Reshaping a minibinder against a Fulvivirga cytidine deaminase

The target is cytidine deaminase from Fulvivirga, an enzyme that converts cytidine to uridine. The site combines a helical stretch near its N-terminus with neighbouring strands and a short connecting loop.

Target sequence: MEGFNTYTNEGTLDPYFLKLINRARSVTNSSYSPYSNYRVGAALLLENGQILTGSNQENASYPAGLCAERVALFYAASSYPDQVIKAVAVVARSARETEFKPVSPCGICRQVVLEYEMKQGVPIQLIFQTQDKQWIITKNSRVLLPFCFDRDNL

Starting minibinder, 76 residues: GGDSAEDARNKAAMRYYMAQALRYNQQYKASGRRDKRAYQRMERYQDQLFSVILKSGLYDSEEYLQSKALYYKYFQ

Modelled complex:
Amino acid sequence: MEGFNTYTNEGTLDPYFLKLINRARSVTNSSYSPYSNYRVGAALLLENGQILTGSNQENASYPAGLCAERVALFYAASSYPDQVIKAVAVVARSARETEFKPVSPCGICRQVVLEYEMKQGVPIQLIFQTQDKQWIITKNSRVLLPFCFDRDNL
Amino acid sequence: GGDSAEDARNKAAMRYYMAQALRYNQQYKASGRRDKRAYQRMERYQDQLFSVILKSGLYDSEEYLQSKALYYKYFQ
């Protein structure tokens, strides 16, 4: 196994993953993306069944901006420090379009998700769509960062 | 399958939470989607159903497979 599963039809996903994707889609409406016109939504599934969301918040000084995944992850870690994060879904669309486009987590977000996976000791699955419109659900977050920097490197 | 006592309790919980989510979804729809309390109760029971599934890992149980089928039939 490659450490991920591929799905051609979201209608076959487990209901909590489908709900997660739909919540990520909905939260793109709150994106602040005047510089890129690229709206990103992220949703986190907690082990208690709760879903937390985030959208990208850009800044004229680009380093001050925050991607959708980090908005959701930092909020979850701060507000629910004892909850296990089960999965993170990410979706994107142009600000001018309703149709969603393939997106995968950026390198910074991969590192951030991995940190929380290591902290909790339980896998965090990543959910995103590839260029051929297939959904990827990873076994854990390490799949996207296999030779990772972690606490053992310090 | 071959159930421990904990697995049996989790399966009963799945059946209960799915039944309640369906009940309040039906009530919400019958109100023309105006009954906010029914909607909130439906969502809380869905959260509880998903919590049981996620904590127990009973992804292959008949109870979860039935819950998945009912979700797609009534909540989509």

Every structure and binding outcome here comes from prediction, and none has been measured.

The binder's second helix lies against target P15, Y16 and K19 and reaches L45, E47, N48, G49 and K86. Its third helix and tail follow the target between E10 and L18. Each variant is made from, and compared with, the best design so far, called the incumbent.

What happens with E43S/K55Y, which removes two charges from the binder's second helix? Predicted affinity falls sharply. Binder E43 forms a salt bridge with target K19, and binder K55 rests against target E47, but the variant cannot be placed reliably. Serine is short and neutral, so a lost salt bridge is a plausible cause, though the bulky tyrosine could also contribute.

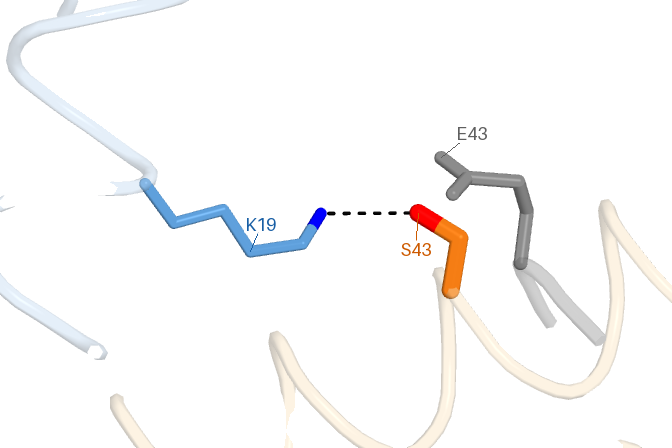
E43S is shown beside target K19, with the old side chain in gray, the new one in orange and the target in blue. In every panel, a dashed line is a polar contact in that particular model; the text counts only contacts that most of the models share.

How does the binder fare with F50M/Y59F, in its second helix and the following loop? It is predicted to bind much more weakly, with no dependable docking arrangement. In the incumbent, F50 lies against target P15 and Y16, while Y59 only grazes Y16. Flexible methionine may be a poor replacement for a flat ring against these cyclic side chains, although the hydroxyl at position 59 disappears at the same time.

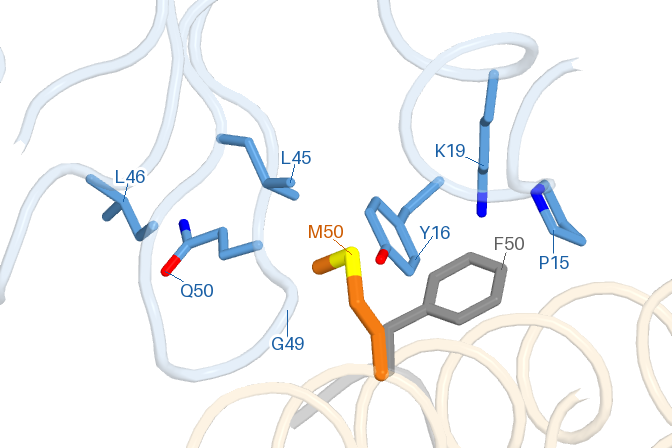
F50M, overlaid on the earlier design's pose, appears with target residues including P15, Y16 and K19.

What about the conservative pair K68R/Y71F in the third helix? The modelled interface deteriorates. R68 keeps lysine's hydrogen bond to the target's T12 backbone and its contact with P15, and adds a salt bridge to D14. F71 meets target P15 as tyrosine does. Elsewhere, however, binder Y64 loses its packing with P15, and binder Y72 its hydrogen bond to the target's E10 backbone. The new salt bridge may be worth less than what the neighbours give up.

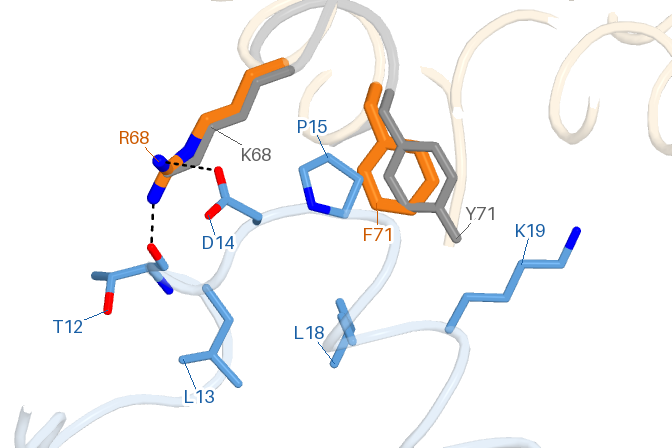
K68R/Y71F is shown with target residues including T12, D14 and P15.

Suppose the second helix takes S51E/K55R instead: what follows? The pair is predicted to diminish binding greatly, and the binder's position becomes uncertain. The small S51 hydrogen-bonds to the backbone of target E47 and nestles against N48, while binder K55 also touches E47. Glutamate may be too long for that spot and would bring like charges together, but arginine's share cannot be separated.

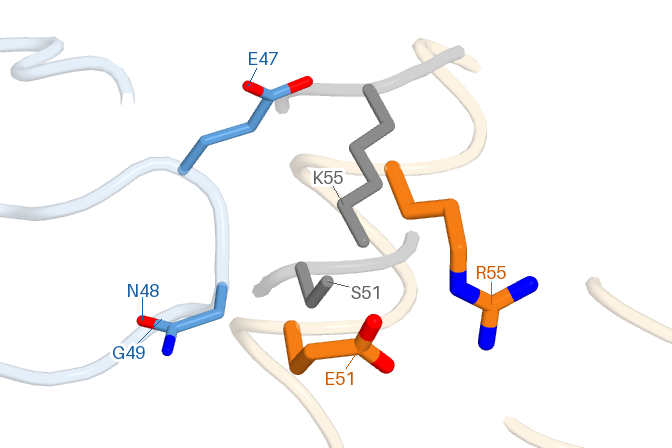
S51E/K55R appears beside target E47, N48 and G49.

Which way does Q46D/I53L, on the same helix, move things? Predicted affinity drops steeply, leaving no trustworthy complex to inspect. Binder Q46 hydrogen-bonds to target K19, and binder I53 just brushes target Y16. Aspartate might seem a natural partner for lysine, but it is shorter than glutamine and may not reach. Leucine's different branching could matter too.

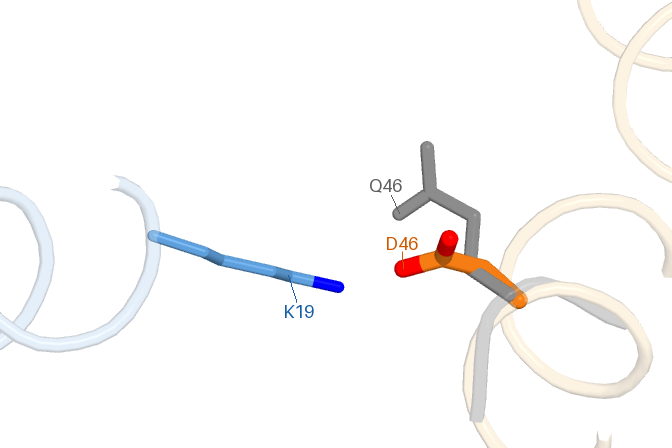
Q46D is superimposed on the earlier design's pose near target K19.

What does N10A/M14L do in the binder's first helix? This variant is predicted to bind more tightly and becomes the incumbent. Neither position has a lasting contact with the target, before or after. Elsewhere, binder I53 now settles against target Y16, while binder Y64 loses its packing with P15 and Y16. Alanine favors helices more than asparagine does, so a steadier fold is one possibility, but the contacts alone do not explain the gain.

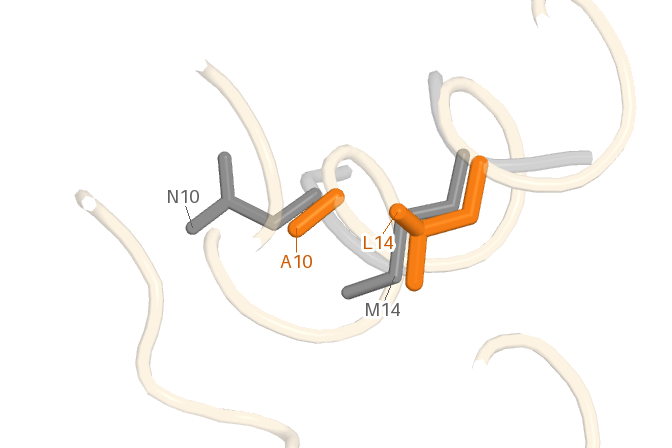
N10A/M14L is shown with no target residue near enough to draw.

Where does L54M/Y64F, spanning the second and third helices, lead? The modelled interface deteriorates severely, and no clear binding mode emerges. Binder L54 sits among target Y16, L45, E47 and K86, linking the helical and strand parts of the site. Binder Y64 touches and hydrogen-bonds to target D14. Phenylalanine has no hydroxyl for that bond, and methionine may fill leucine's space less neatly; either could account for the loss.

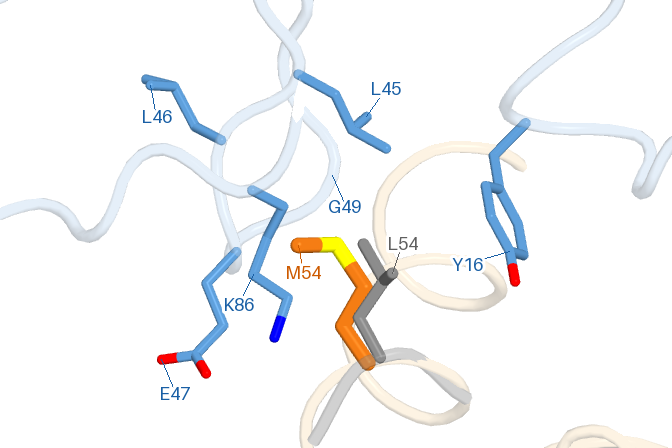
L54M, placed on the earlier design's pose, is shown among target residues including Y16, L45, E47 and K86.

What comes of replacing two binder lysines through K55S/K68E? Much weaker binding is predicted, with no reliable placement. In this incumbent, K55 leans on target E47, and K68 touches target P15 while forming a salt bridge with D14. The substitutions remove positive charge beside both acidic residues and put a negative one near D14, so unfavorable electrostatics is a reasonable inference.

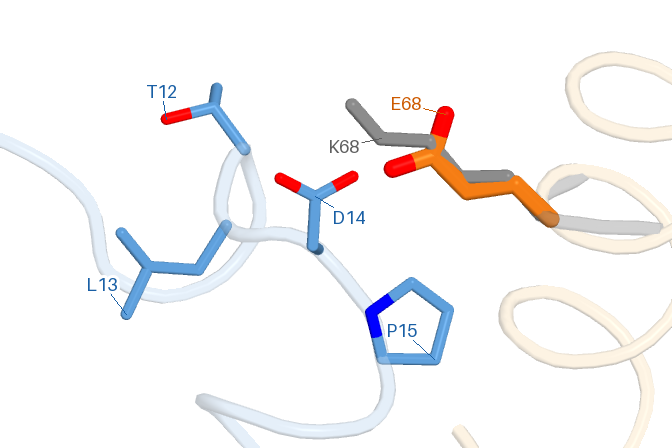
K68E is laid over the earlier design's pose alongside target T12, L13, D14 and P15.

And how about Y17F/D47N, in the first and second helices? Predicted affinity rises, and both substitutions are carried forward. Binder position 17 makes no persistent target contact with either ring. Binder D47 lies against target G49 and, in the incumbent, forms a salt bridge with K19; N47 keeps only the G49 contact. That bridge may be dispensable because binder E43 and Q46 can already serve K19. Still, no new contact accounts for the gain, and neither substitution can claim it alone.

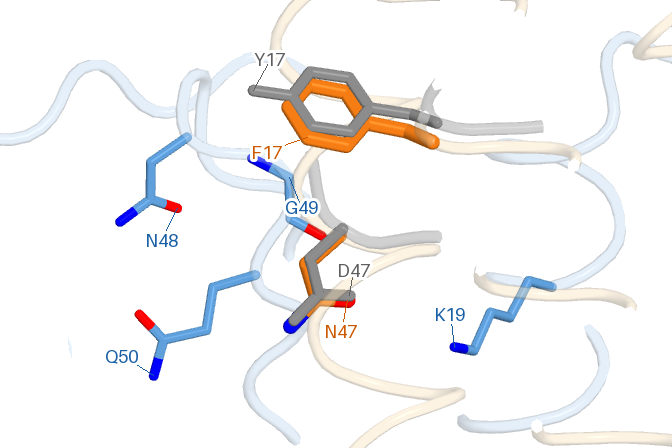
Y17F/D47N is shown with target K19, N48, G49 and Q50.

What is the effect of D60E/Q76V, in a binder loop and at the chain's end? The pair is predicted to boost binding, giving a new incumbent. Neither acid at position 60 engages the target consistently, and V76 touches target L18 just as glutamine does. A nonpolar valine plausibly suits that leucine better than an amide, although an indirect contribution from E60 remains possible.

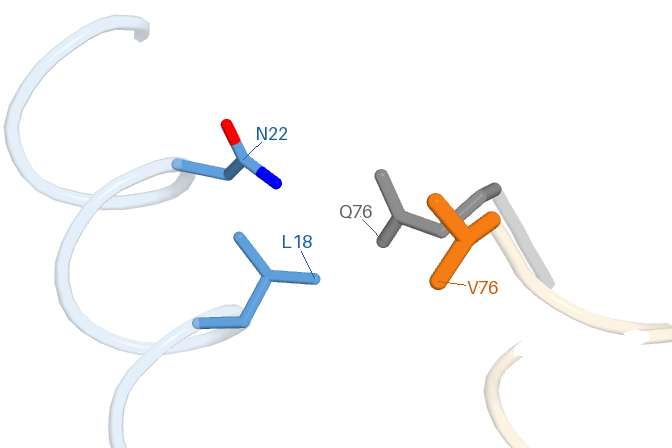
Q76V appears next to target L18 and N22.

How does the second helix respond to the aliphatic pair Q46L/F50I? Predicted affinity plunges, and the variant finds no convincing position. The incumbent's Q46 hydrogen-bonds to target K19, while its F50 contacts P15, Y16 and K19. Leucine's side chain cannot make the hydrogen bond, and isoleucine lacks the broad aromatic face, so the two may weaken the same patch together.

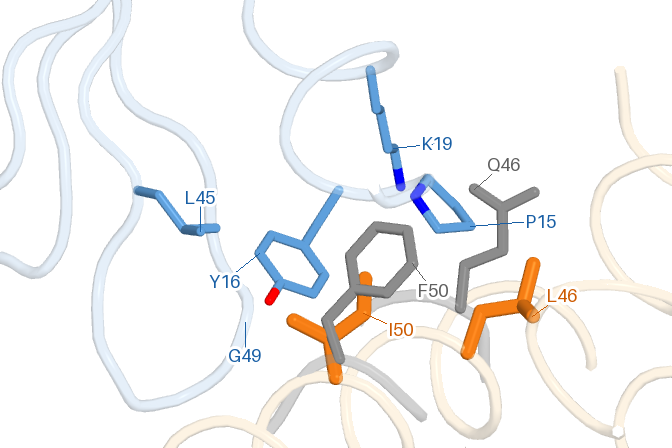
Q46L/F50I is shown with target P15, Y16, K19, L45 and G49.

What if two binder side chains shrink, as in L54A/Y71T? The design is predicted to bind far more weakly, and its docking is unresolved. L54 fills the space by target Y16, L45, E47 and K86, and Y71 covers target P15 from the third helix. Alanine and threonine probably fall short of those surfaces, leaving gaps under both helices.

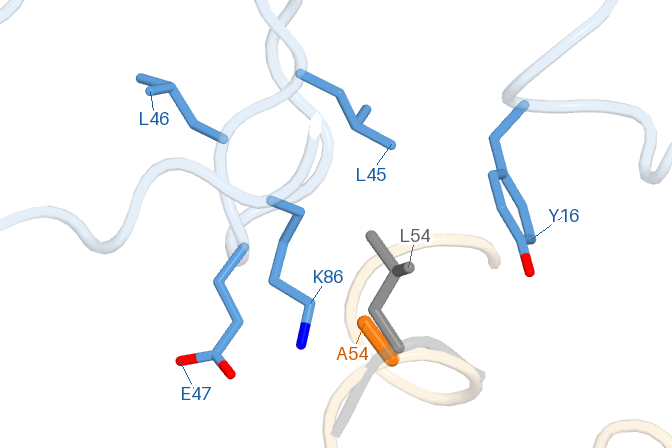
L54A is overlaid on the earlier design's pose among target Y16, L45, L46, E47 and K86.

What should we expect from I53E/V76L, in the second helix and the tail? A large loss of binding is predicted, without a credible bound structure. Binder I53 rests on target Y16, and binder V76 on target L18. Glutamate would put a charge against an aromatic ring, where shedding water is likely to be costly. Leucine keeps the tail nonpolar, and whether its extra length matters is unknown.

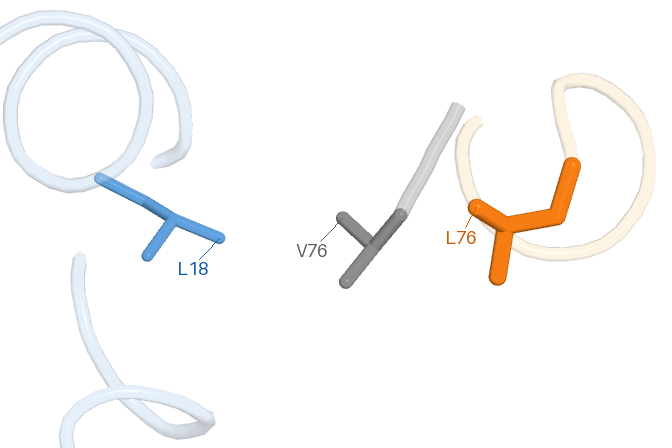
V76L, set onto the earlier design's pose, appears beside target L18.

How do two rings, Q46Y/K55H, sit on the second helix? The modelled interface worsens drastically, to the point that its contacts cannot be trusted. In the incumbent, Q46 hydrogen-bonds to target K19 and K55 lies along target E47. Both are flexible polar side chains, and rigid rings may be unable to reproduce their geometry.

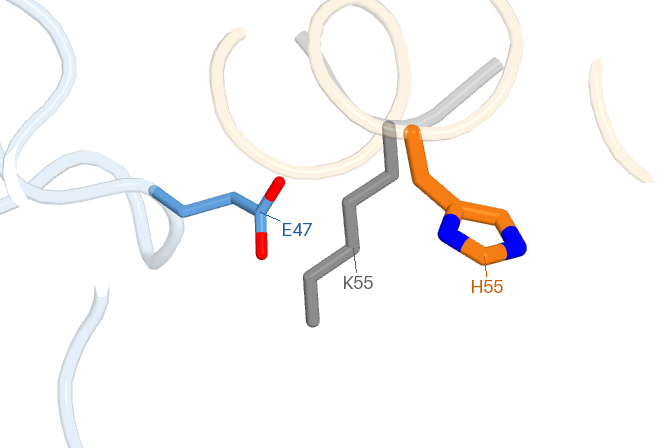
K55H is superimposed on the earlier design's pose next to target E47.

What does F50Y/Y59M bring to the second helix and its adjoining loop? Predicted affinity falls a long way, and no settled complex appears. Binder F50 meets target P15, Y16 and K19, and binder Y59 now also packs against Y16. Tyrosine preserves the ring at position 50 but adds a hydroxyl that may lack room or a partner, while methionine removes the ring at 59.

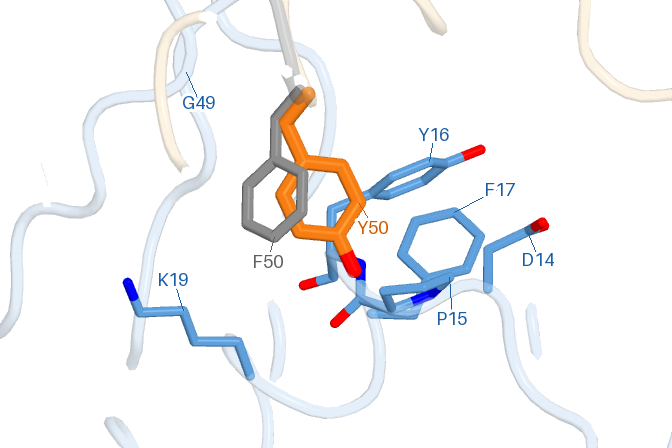
F50Y, laid over the earlier design's pose, is shown with target residues including P15, Y16 and K19.

And with that tyrosine in different company, as Q46M/F50Y? This too is predicted to diminish binding severely, leaving the placement in doubt. Methionine gives up the amide that bonds to target K19, and the ring facing P15, Y16 and K19 again acquires a hydroxyl. The shared outcome casts suspicion on F50Y, though each variant carries another substitution that could be responsible.

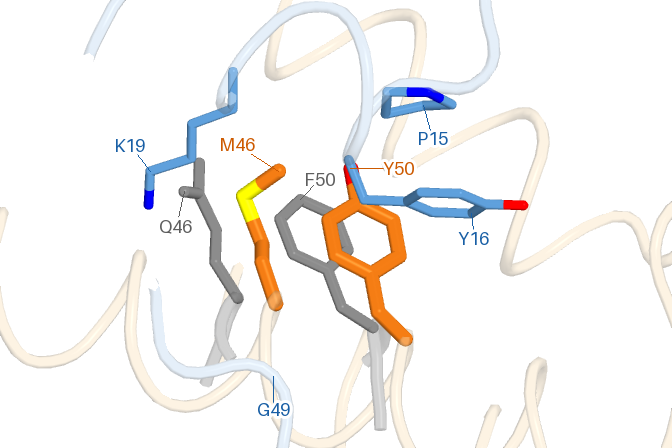
Q46M/F50Y is overlaid on the earlier design's pose with target P15, Y16, K19 and G49.

What follows from K36E/E63P, in the binder's second and third helices? The variant is predicted to bind more weakly, so the incumbent stays. Neither position holds a steady contact with the target in either design, so contacts offer no explanation. Proline may alter the start of the third helix, or the charge reversal may act at a distance.

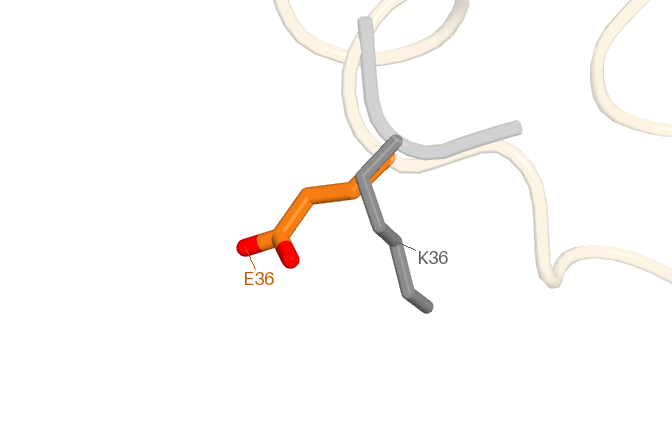
K36E is shown with no target residue close enough to include.

The best design overall carries N10A/M14L/Y17F/D47N/D60E/Q76V. It is predicted to bind much more tightly than the starting design, and its interface is modelled with confidence.

Final sequence: GGDSAEDARAKAALRYFMAQALRYNQQYKASGRRDKRAYQRMERYQNQLFSVILKSGLYESEEYLQSKALYYKYFV

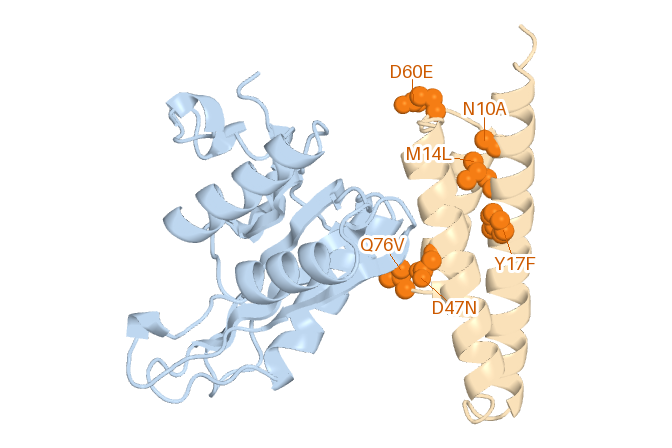
The whole final complex is shown with the target in pale blue, the binder in pale orange and the side chains that differ from the start as orange spheres.

So what does this target want from a binder? The predictions favor a closely fitted nonpolar centre: phenylalanine at binder position 50 against target P15, Y16 and K19, and leucine at 54 between Y16 and the strands. Binder I53 and Y59 flank target Y16, and binder Y71 covers P15. Since the substitutions all come in pairs, each single preference is an inference.

Around that centre, the predictions favor polar partners of suitable reach. Binder E43 and Q46 engage target K19, the small S51 and flexible K55 meet target E47, and Y64 bonds to target D14. Binder K68 and Y72 hydrogen-bond to the target backbone between E10 and L13. The best model also has neutral asparagine at 47 against target G49 and valine at 76 against target L18, with A10, L14, F17 and E60 away from steady contact.

The predictions argue against reshaping or shrinking the central side chains, replacing the amide at binder position 46, or placing acids at 51, 53 or 68. Even mild substitutions at the centre accompany large predicted losses, whereas the gains come from changes at the rim and in the body of the binder.